Student: What surface does this minibinder cover on its target, a glutaredoxin from Actinomycetota?

Target: MAESEGGEAVFYWRPGCPFCHVLDAGLRRAGVEVTRVDIWADPRAAAEVRSITGGDETVPTVVVGGSAMVNPSTSQVVAAVREHAPHLLRATEETSGGDRGGSRSWLARLLGG

Starting binder: DRDKFLLYDFRADARRNPNTTMDVVRRADDPNKYDVNMRFRDGDGNSYTMVAVVDRRAREMDGVMTDADGEPYPDTGPVRFQ

Predicted complex (target, then binder):
């Protein structure tokens, strides 16, 4: 965990994990910034998860500001981020759609005209 | 053994989440292929279904997740690996 970054959120996941897909979608909807780490692609990350869980590779596993959560809900991660790393929360388009001052920000116009 | 690990991971996931049901059926026409039907809830109470085919020889899984209405779960896309 990098001291210079302050609070950080790491989301350990693997391909084919149904609970991981649910949590990832929930975190995206909630506007939580996380570093996503595929433990099947990174043996060091798998070892880190085994260290957190006491020997198995249970995912999803999320670490926020040094606090580890095994198989958390979206709400649990958001609460941990609010307490330990609130700068990782940002408004999503679903929650902050009223702020349209910057451009014709309906990017669908950009994609479709 | 990656084949054993795949099946163990699904069972370990189900064991840690008591609202989970999982049905794994080996295909009669290809004994290396398994149909997986998994229903589970997240910690916020939402229900999900995963329907996938696991190919143990090829070490592939290909499937979809749907919500309770049978609609594809947003932003998850196909569940796939090799």
């Amino acid at each position: 965990m990098a001291e210079s970054e302050g609070g950080e959120a790491v989301f350990y996941w693997r391909p084919g994990c149904p609970f991981c897909h649910v949590l990832d979608a929930g975190l995206r909807r909630a506007g939580v910034e996380v570093t996503r780490v595929d433990i099947w692609a990174d043996p060091r990350a798998a070892a880190e998860v085994r260290s957190i869980t006491g020997g198995d590779e249970t995912v999803p596993t999320v670490v926020v500001g040094g606090s580890a959560m095994v198989n958390p809900s979206t709400s649990q991660v958001v609460a941990a981020v609010r307490e330990h790393a609130p700068h990782l929360l940002r408004a999503t388009e679903e929650t902050s759609g009223g702020d349209r001052g910057g451009s014709r920000s309906w990017l669908a116009r950009l994609l479709g005209g | 053994d990656r084949d054993k690990f795949l099946l163990y991971d699904f069972r370990a996931d189900a064991r840690r989440n008591p609202n989970t049901t999982m049905d794994v059926v080996r295909r009669a026409d290809d004994p290396n292929k398994y149909d997986v039907n998994m229903r589970f809830r997240d910690g916020d109470g939402n229900s999900y279904t995963m329907v996938a085919v696991v190919d143990r020889r090829a070490r592939e899984m290909d499937g979809v997740m749907t919500d309770a209405d049978g609609e594809p779960y947003p932003d998850t896309g196909p569940v796939r690996f090799q």

Tutor: It covers a helical patch formed by the target's Pro18, Phe19, His21 and Val22, along with loops bearing Arg14, Trp40 and Ser73. All structures and outcomes here are computed, not measured.

Student: What about glutamine in place of the binder's Asp9, which forms a salt bridge with target Arg14, and isoleucine in place of Met65, which rests on target Pro18 and His21?

Tutor: Predicted binding is improved, making this variant the incumbent, the design that subsequent changes build on and are compared with. Gln9 hydrogen-bonds to Arg14 and reaches target Trp40, while Ile65 keeps methionine's partners. Neither change can be credited alone.

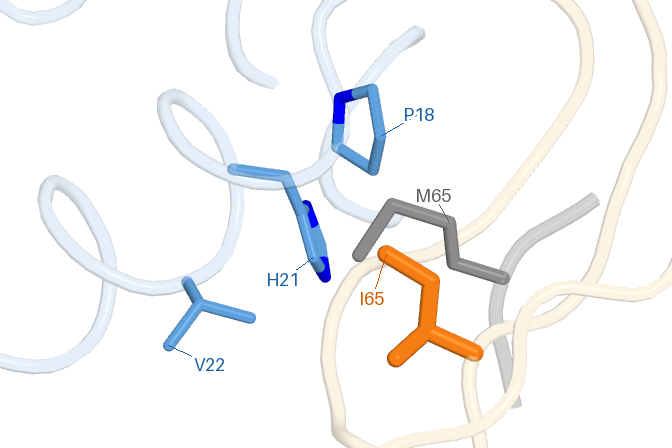
Isoleucine (orange) in place of Met65 (gray), near target Pro18, His21 and Val22 (blue). Here and below, any dashes link polar atoms that lie close in one sampled model; only those that persist from model to model count as bonds in the text.

Student: Binder Asn17 touches target Phe19 and hydrogen-bonds to Asn71; binder Asp44 hydrogen-bonds to target Ser73 and Ser75. Suppose we put methionine in place of Asn17 and leucine in place of Asp44?

Tutor: That ranks worse. Both side chains still touch the target, but the hydrogen bonds disappear, which probably explains the loss.

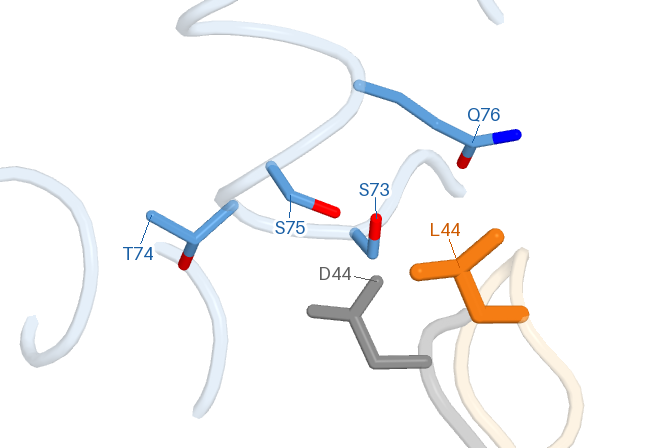
Leucine in place of Asp44, near target Ser73, Ser75 and Gln76.

Student: And serine in place of Thr76, which lies against target His21?

Tutor: Predicted binding is essentially unchanged, so threonine stays. Serine makes no lasting contact, suggesting that this touch matters little.

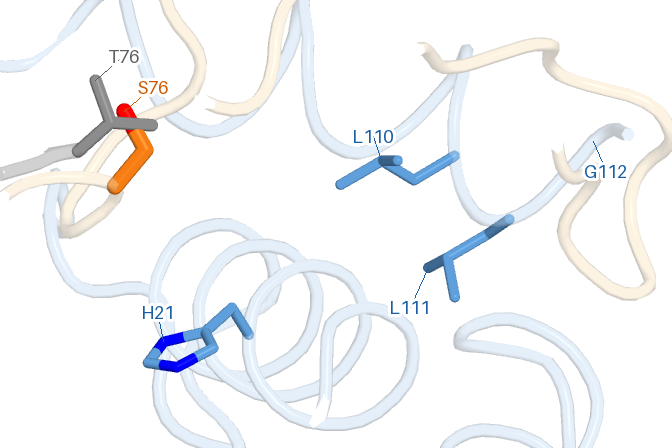
Serine in place of Thr76, with target His21.

Student: What of leucine in place of Asp44, the partner of those target serines, with leucine in place of Gly77, which has no regular partner?

Tutor: The pair is predicted to impair binding. Leu77 reaches target His21, but Leu44 again gives up the hydrogen bonds, a plausible cost.

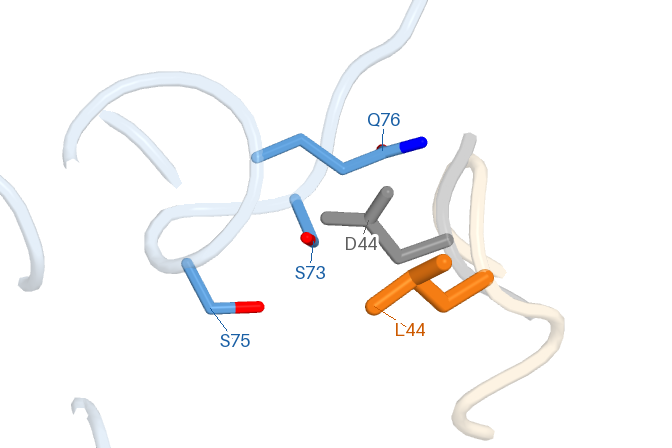
Leucine in place of Asp44 near target Ser73 and Ser75, with the old binder overlaid on the new pose.

Student: Binder Gln82 has no stable contact. How does tryptophan in place of Gln82 fare?

Tutor: It ranks about level and is not kept. The ring only grazes target Pro15, apparently burying too little surface to help.

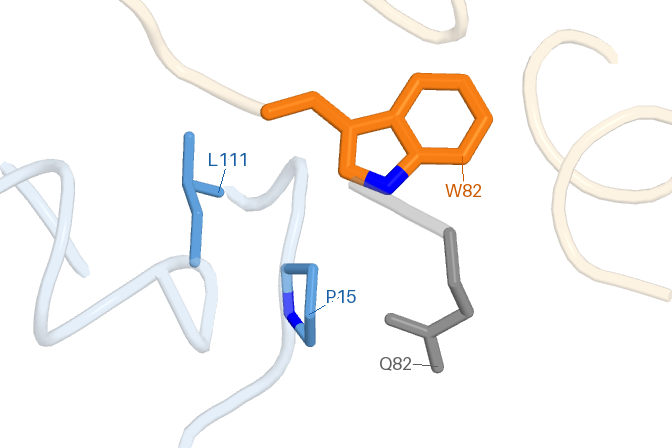
Tryptophan in place of Gln82 near target Pro15, with the old binder overlaid on the new pose.

Student: Binder Phe40 sits against target Pro18, Phe19 and Val22, while binder Asp75 brushes target His21. What about tyrosine in place of Phe40 and serine in place of Asp75?

Tutor: Predicted binding is reduced. Tyr40 loses Pro18, and Ser75 has no persistent contact. The added hydroxyl at position 40 may suit this nonpolar patch poorly, though either change could be responsible.

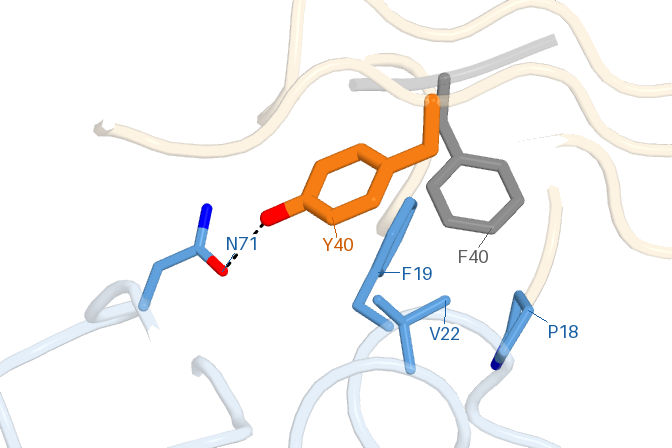
Tyrosine in place of Phe40, near target Pro18, Phe19 and Val22.

Student: And leucine in place of Phe10, which touches target Pro18?

Tutor: That brings a predicted gain and becomes the incumbent. Leu10 still meets Pro18 as the binder shifts. The smaller side chain may fit more comfortably, but the contacts alone don't explain the gain.

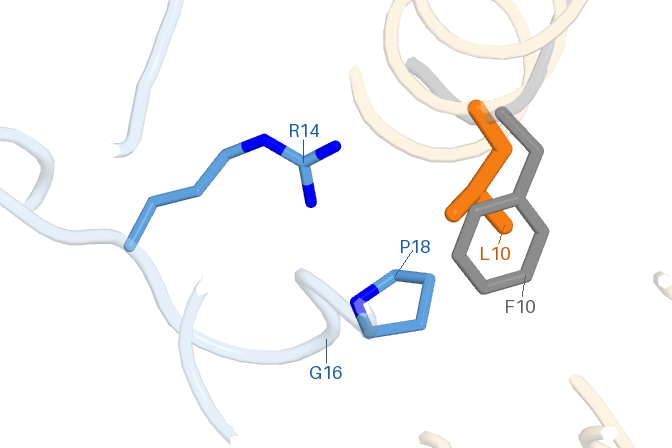
Leucine in place of Phe10, near target Arg14, Gly16 and Pro18.

Student: What happens with alanine in place of Asp44, at the target serines, and leucine in place of Phe81, which currently lacks a firm contact?

Tutor: The variant ranks worse. Ala44 merely skims target Ser73, as Leu81 does target Pro15. The missing hydrogen bonds are again the likely cause.

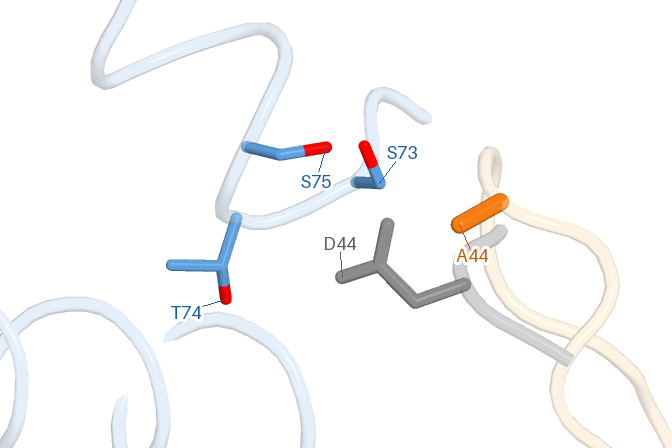
Alanine in place of Asp44, near target Ser73, Thr74 and Ser75.

Student: How about methionine in place of Tyr48, which leans on target Val22?

Tutor: It is predicted to diminish binding. Methionine also touches Val22, so the reason is unclear; perhaps a rigid ring covers it better.

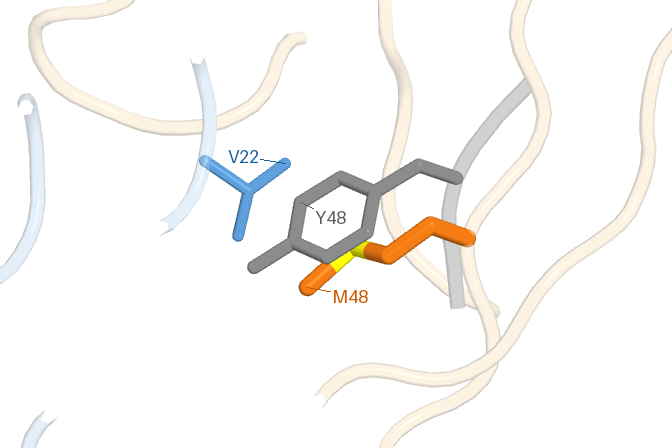
Methionine in place of Tyr48, beside target Val22.

Student: Consider histidine in place of Arg16, which hydrogen-bonds to target Thr58, and phenylalanine in place of Pro74, which grazes target Ala25.

Tutor: Together they give a predicted loss. His16 touches Thr58 without the hydrogen bond, and Phe74 meets target His21. Losing either that bond or proline's hold on the loop's shape could matter.

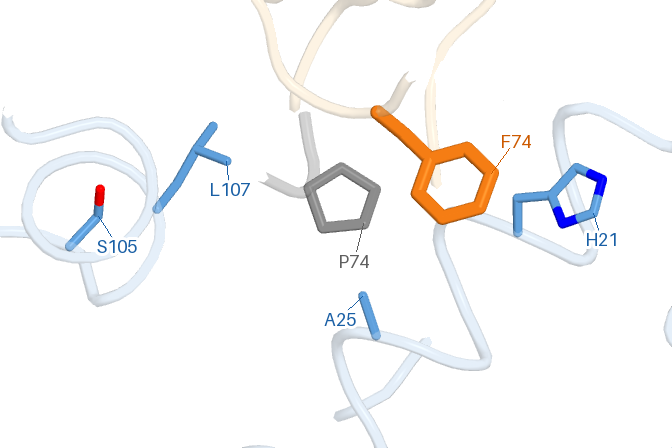
Phenylalanine in place of Pro74, near target His21 and Ala25.

Student: What about glutamate in place of Phe40, over target Pro18, Phe19 and Val22?

Tutor: Predicted binding is greatly reduced. Glu40 keeps only Phe19, and binder Asn17 loses its hold on target Phe19 and Asn71. Burying a charge against nonpolar side chains is probably costly, because it must shed water.

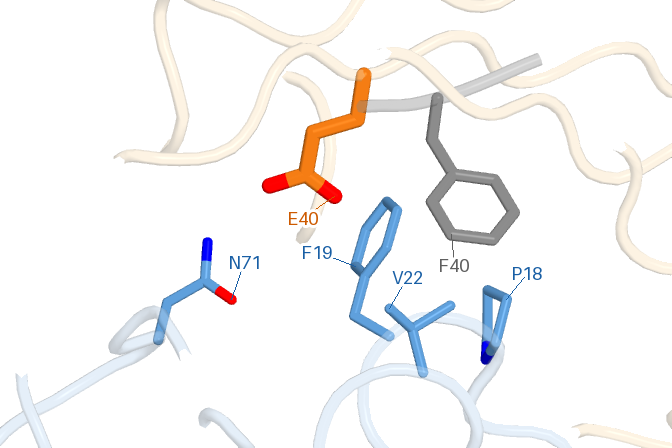
Glutamate in place of Phe40, near target Pro18, Phe19, Val22 and Asn71.

Student: And isoleucine in place of Phe40 on that patch, with leucine in place of Arg16, the partner of target Thr58?

Tutor: This ranks worse. Ile40 misses target Val22, and Leu16 touches Thr58 without hydrogen bonding. Position 40 may need reach as well as nonpolar character, though the two effects aren't separated.

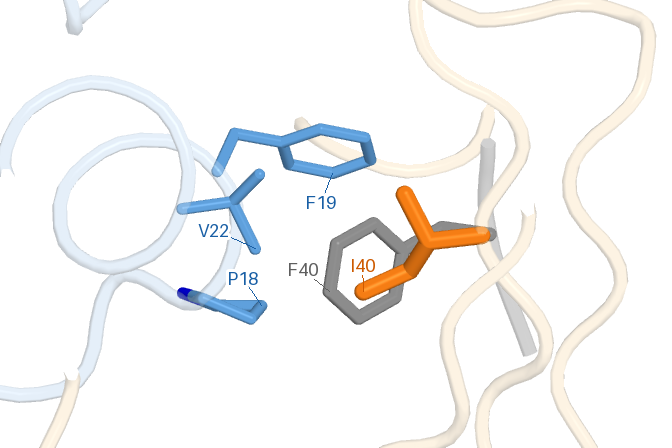
Isoleucine in place of Phe40, near target Pro18, Phe19 and Val22.

Student: Suppose we put valine in place of Leu10, which meets target Pro18, and glutamate in place of Asp44, which bonds to target Ser73 and Ser75?

Tutor: That is predicted to impair binding. Val10 loses Pro18 and only brushes target Gly16. Glu44 touches target Gln76 and keeps the Ser73 bond, but drops Ser75. Each keeps its chemical character, so length may matter at either position.

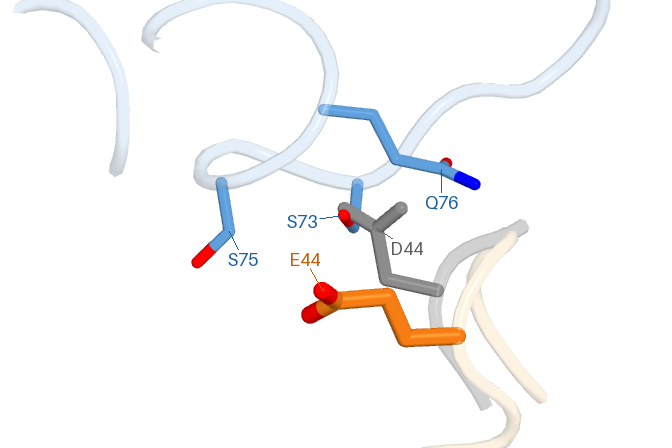
Glutamate in place of Asp44 near target Ser73, Ser75 and Gln76, with the old binder overlaid on the new pose.

Student: Binder Asp13 forms a salt bridge with target Arg14. What does histidine in place of Asp13 do?

Tutor: The result is a predicted loss. Histidine meets target Phe19 and hydrogen-bonds to the backbone of target Val59, which seemingly fails to repay the lost charge pair.

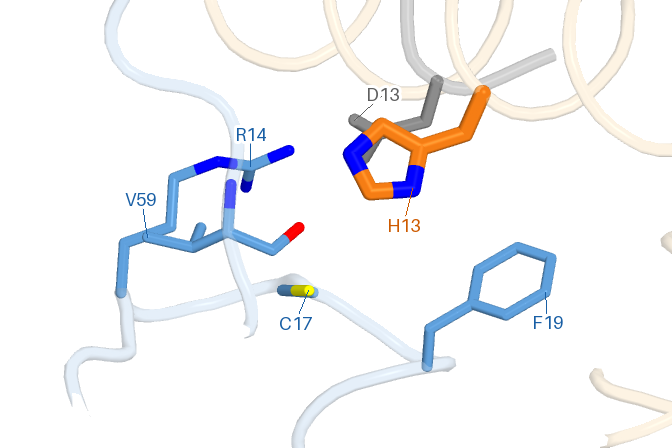
Histidine in place of Asp13, near target Arg14, Phe19 and Val59.

Student: And leucine in place of Gly43, which lightly touches target Ser73?

Tutor: Predicted binding is reduced. Leucine only skims target Asn71, Ser73 and Gln76. The binder's loop may need a backbone shape that glycine adopts more easily.

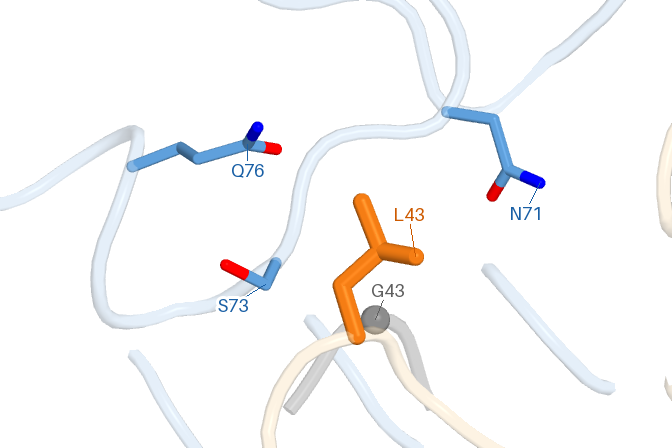
Leucine in place of Gly43, near target Asn71, Ser73 and Gln76.

Student: Binder Tyr73 rests on target Val22 and Ala25 and hydrogen-bonds to Arg29; binder Thr76 now has no lasting contact. What about leucine in place of Tyr73 and aspartate in place of Thr76?

Tutor: The variant ranks better and becomes the incumbent. Leu73 keeps Val22, while Asp76 forms a salt bridge with target Arg28. The binder shifts, bringing its Pro78 onto target Arg36 and its Val79 onto target Phe11 and Trp13. Both the charge pair and the wider coverage may contribute.

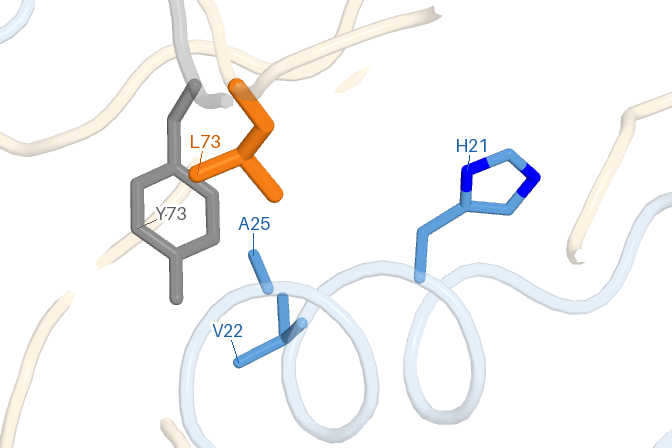
Leucine in place of Tyr73 near target His21, Val22 and Ala25, with the old binder overlaid on the new pose.

Student: How about tyrosine in place of Leu6, which lies against target Trp40?

Tutor: It is predicted to boost binding and is kept. Tyr6 retains Trp40 and adds target Pro15 and Gly16, so the larger ring probably helps by spanning both loops.

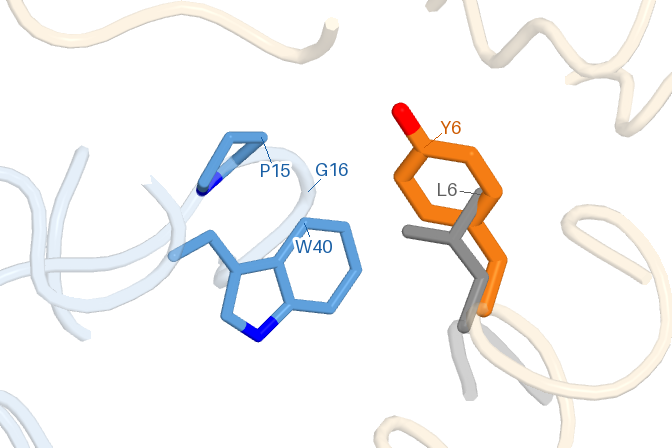
Tyrosine in place of Leu6, near target Pro15, Gly16 and Trp40.

Student: Which design ranks best overall?

Tutor: This incumbent, carrying Tyr6, Gln9, Leu10, Ile65, Leu73 and Asp76. It ranks far better than the start, with a confidently predicted interface.

Its sequence: DRDKFYLYQLRADARRNPNTTMDVVRRADDPNKYDVNMRFRDGDGNSYTMVAVVDRRAREMDGVITDADGEPLPDDGPVRFQ

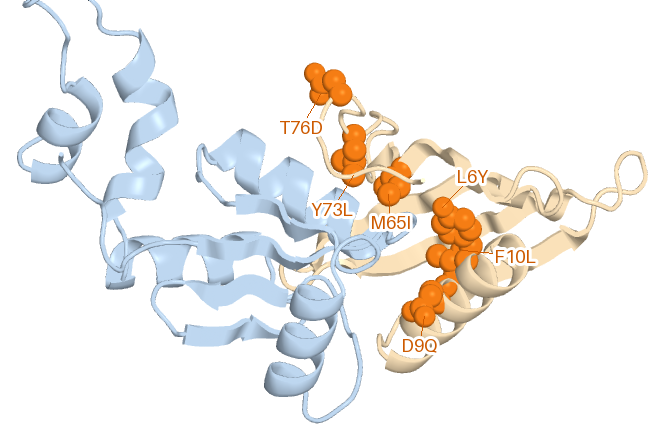
The whole final complex, with the target pale blue, the binder pale orange and side chains that differ from the start as orange spheres.

Student: So what does this target want from a binder?

Tutor: The predictions favor largely nonpolar cover over the target's Pro18, Phe19, His21 and Val22. Binder Phe40 is central, accompanied by Leu10, Tyr48, Ile65 and Leu73. They also favor tyrosine at binder position 6, reaching from target Trp40 to Pro15.

Around that core, they favor well-matched polar partners: binder Asp13 for target Arg14, and binder Asp44 for target Ser73 and Ser75. Binder Asp76 appears to suit target Arg28, as binder Arg16 does target Thr58, though the evidence for positions 16, 44 and 76 comes from paired changes. The predictions argue against a negative charge at position 40, bulk at Gly43, and trading hydrogen bonds at positions 16 and 44 for simple contact.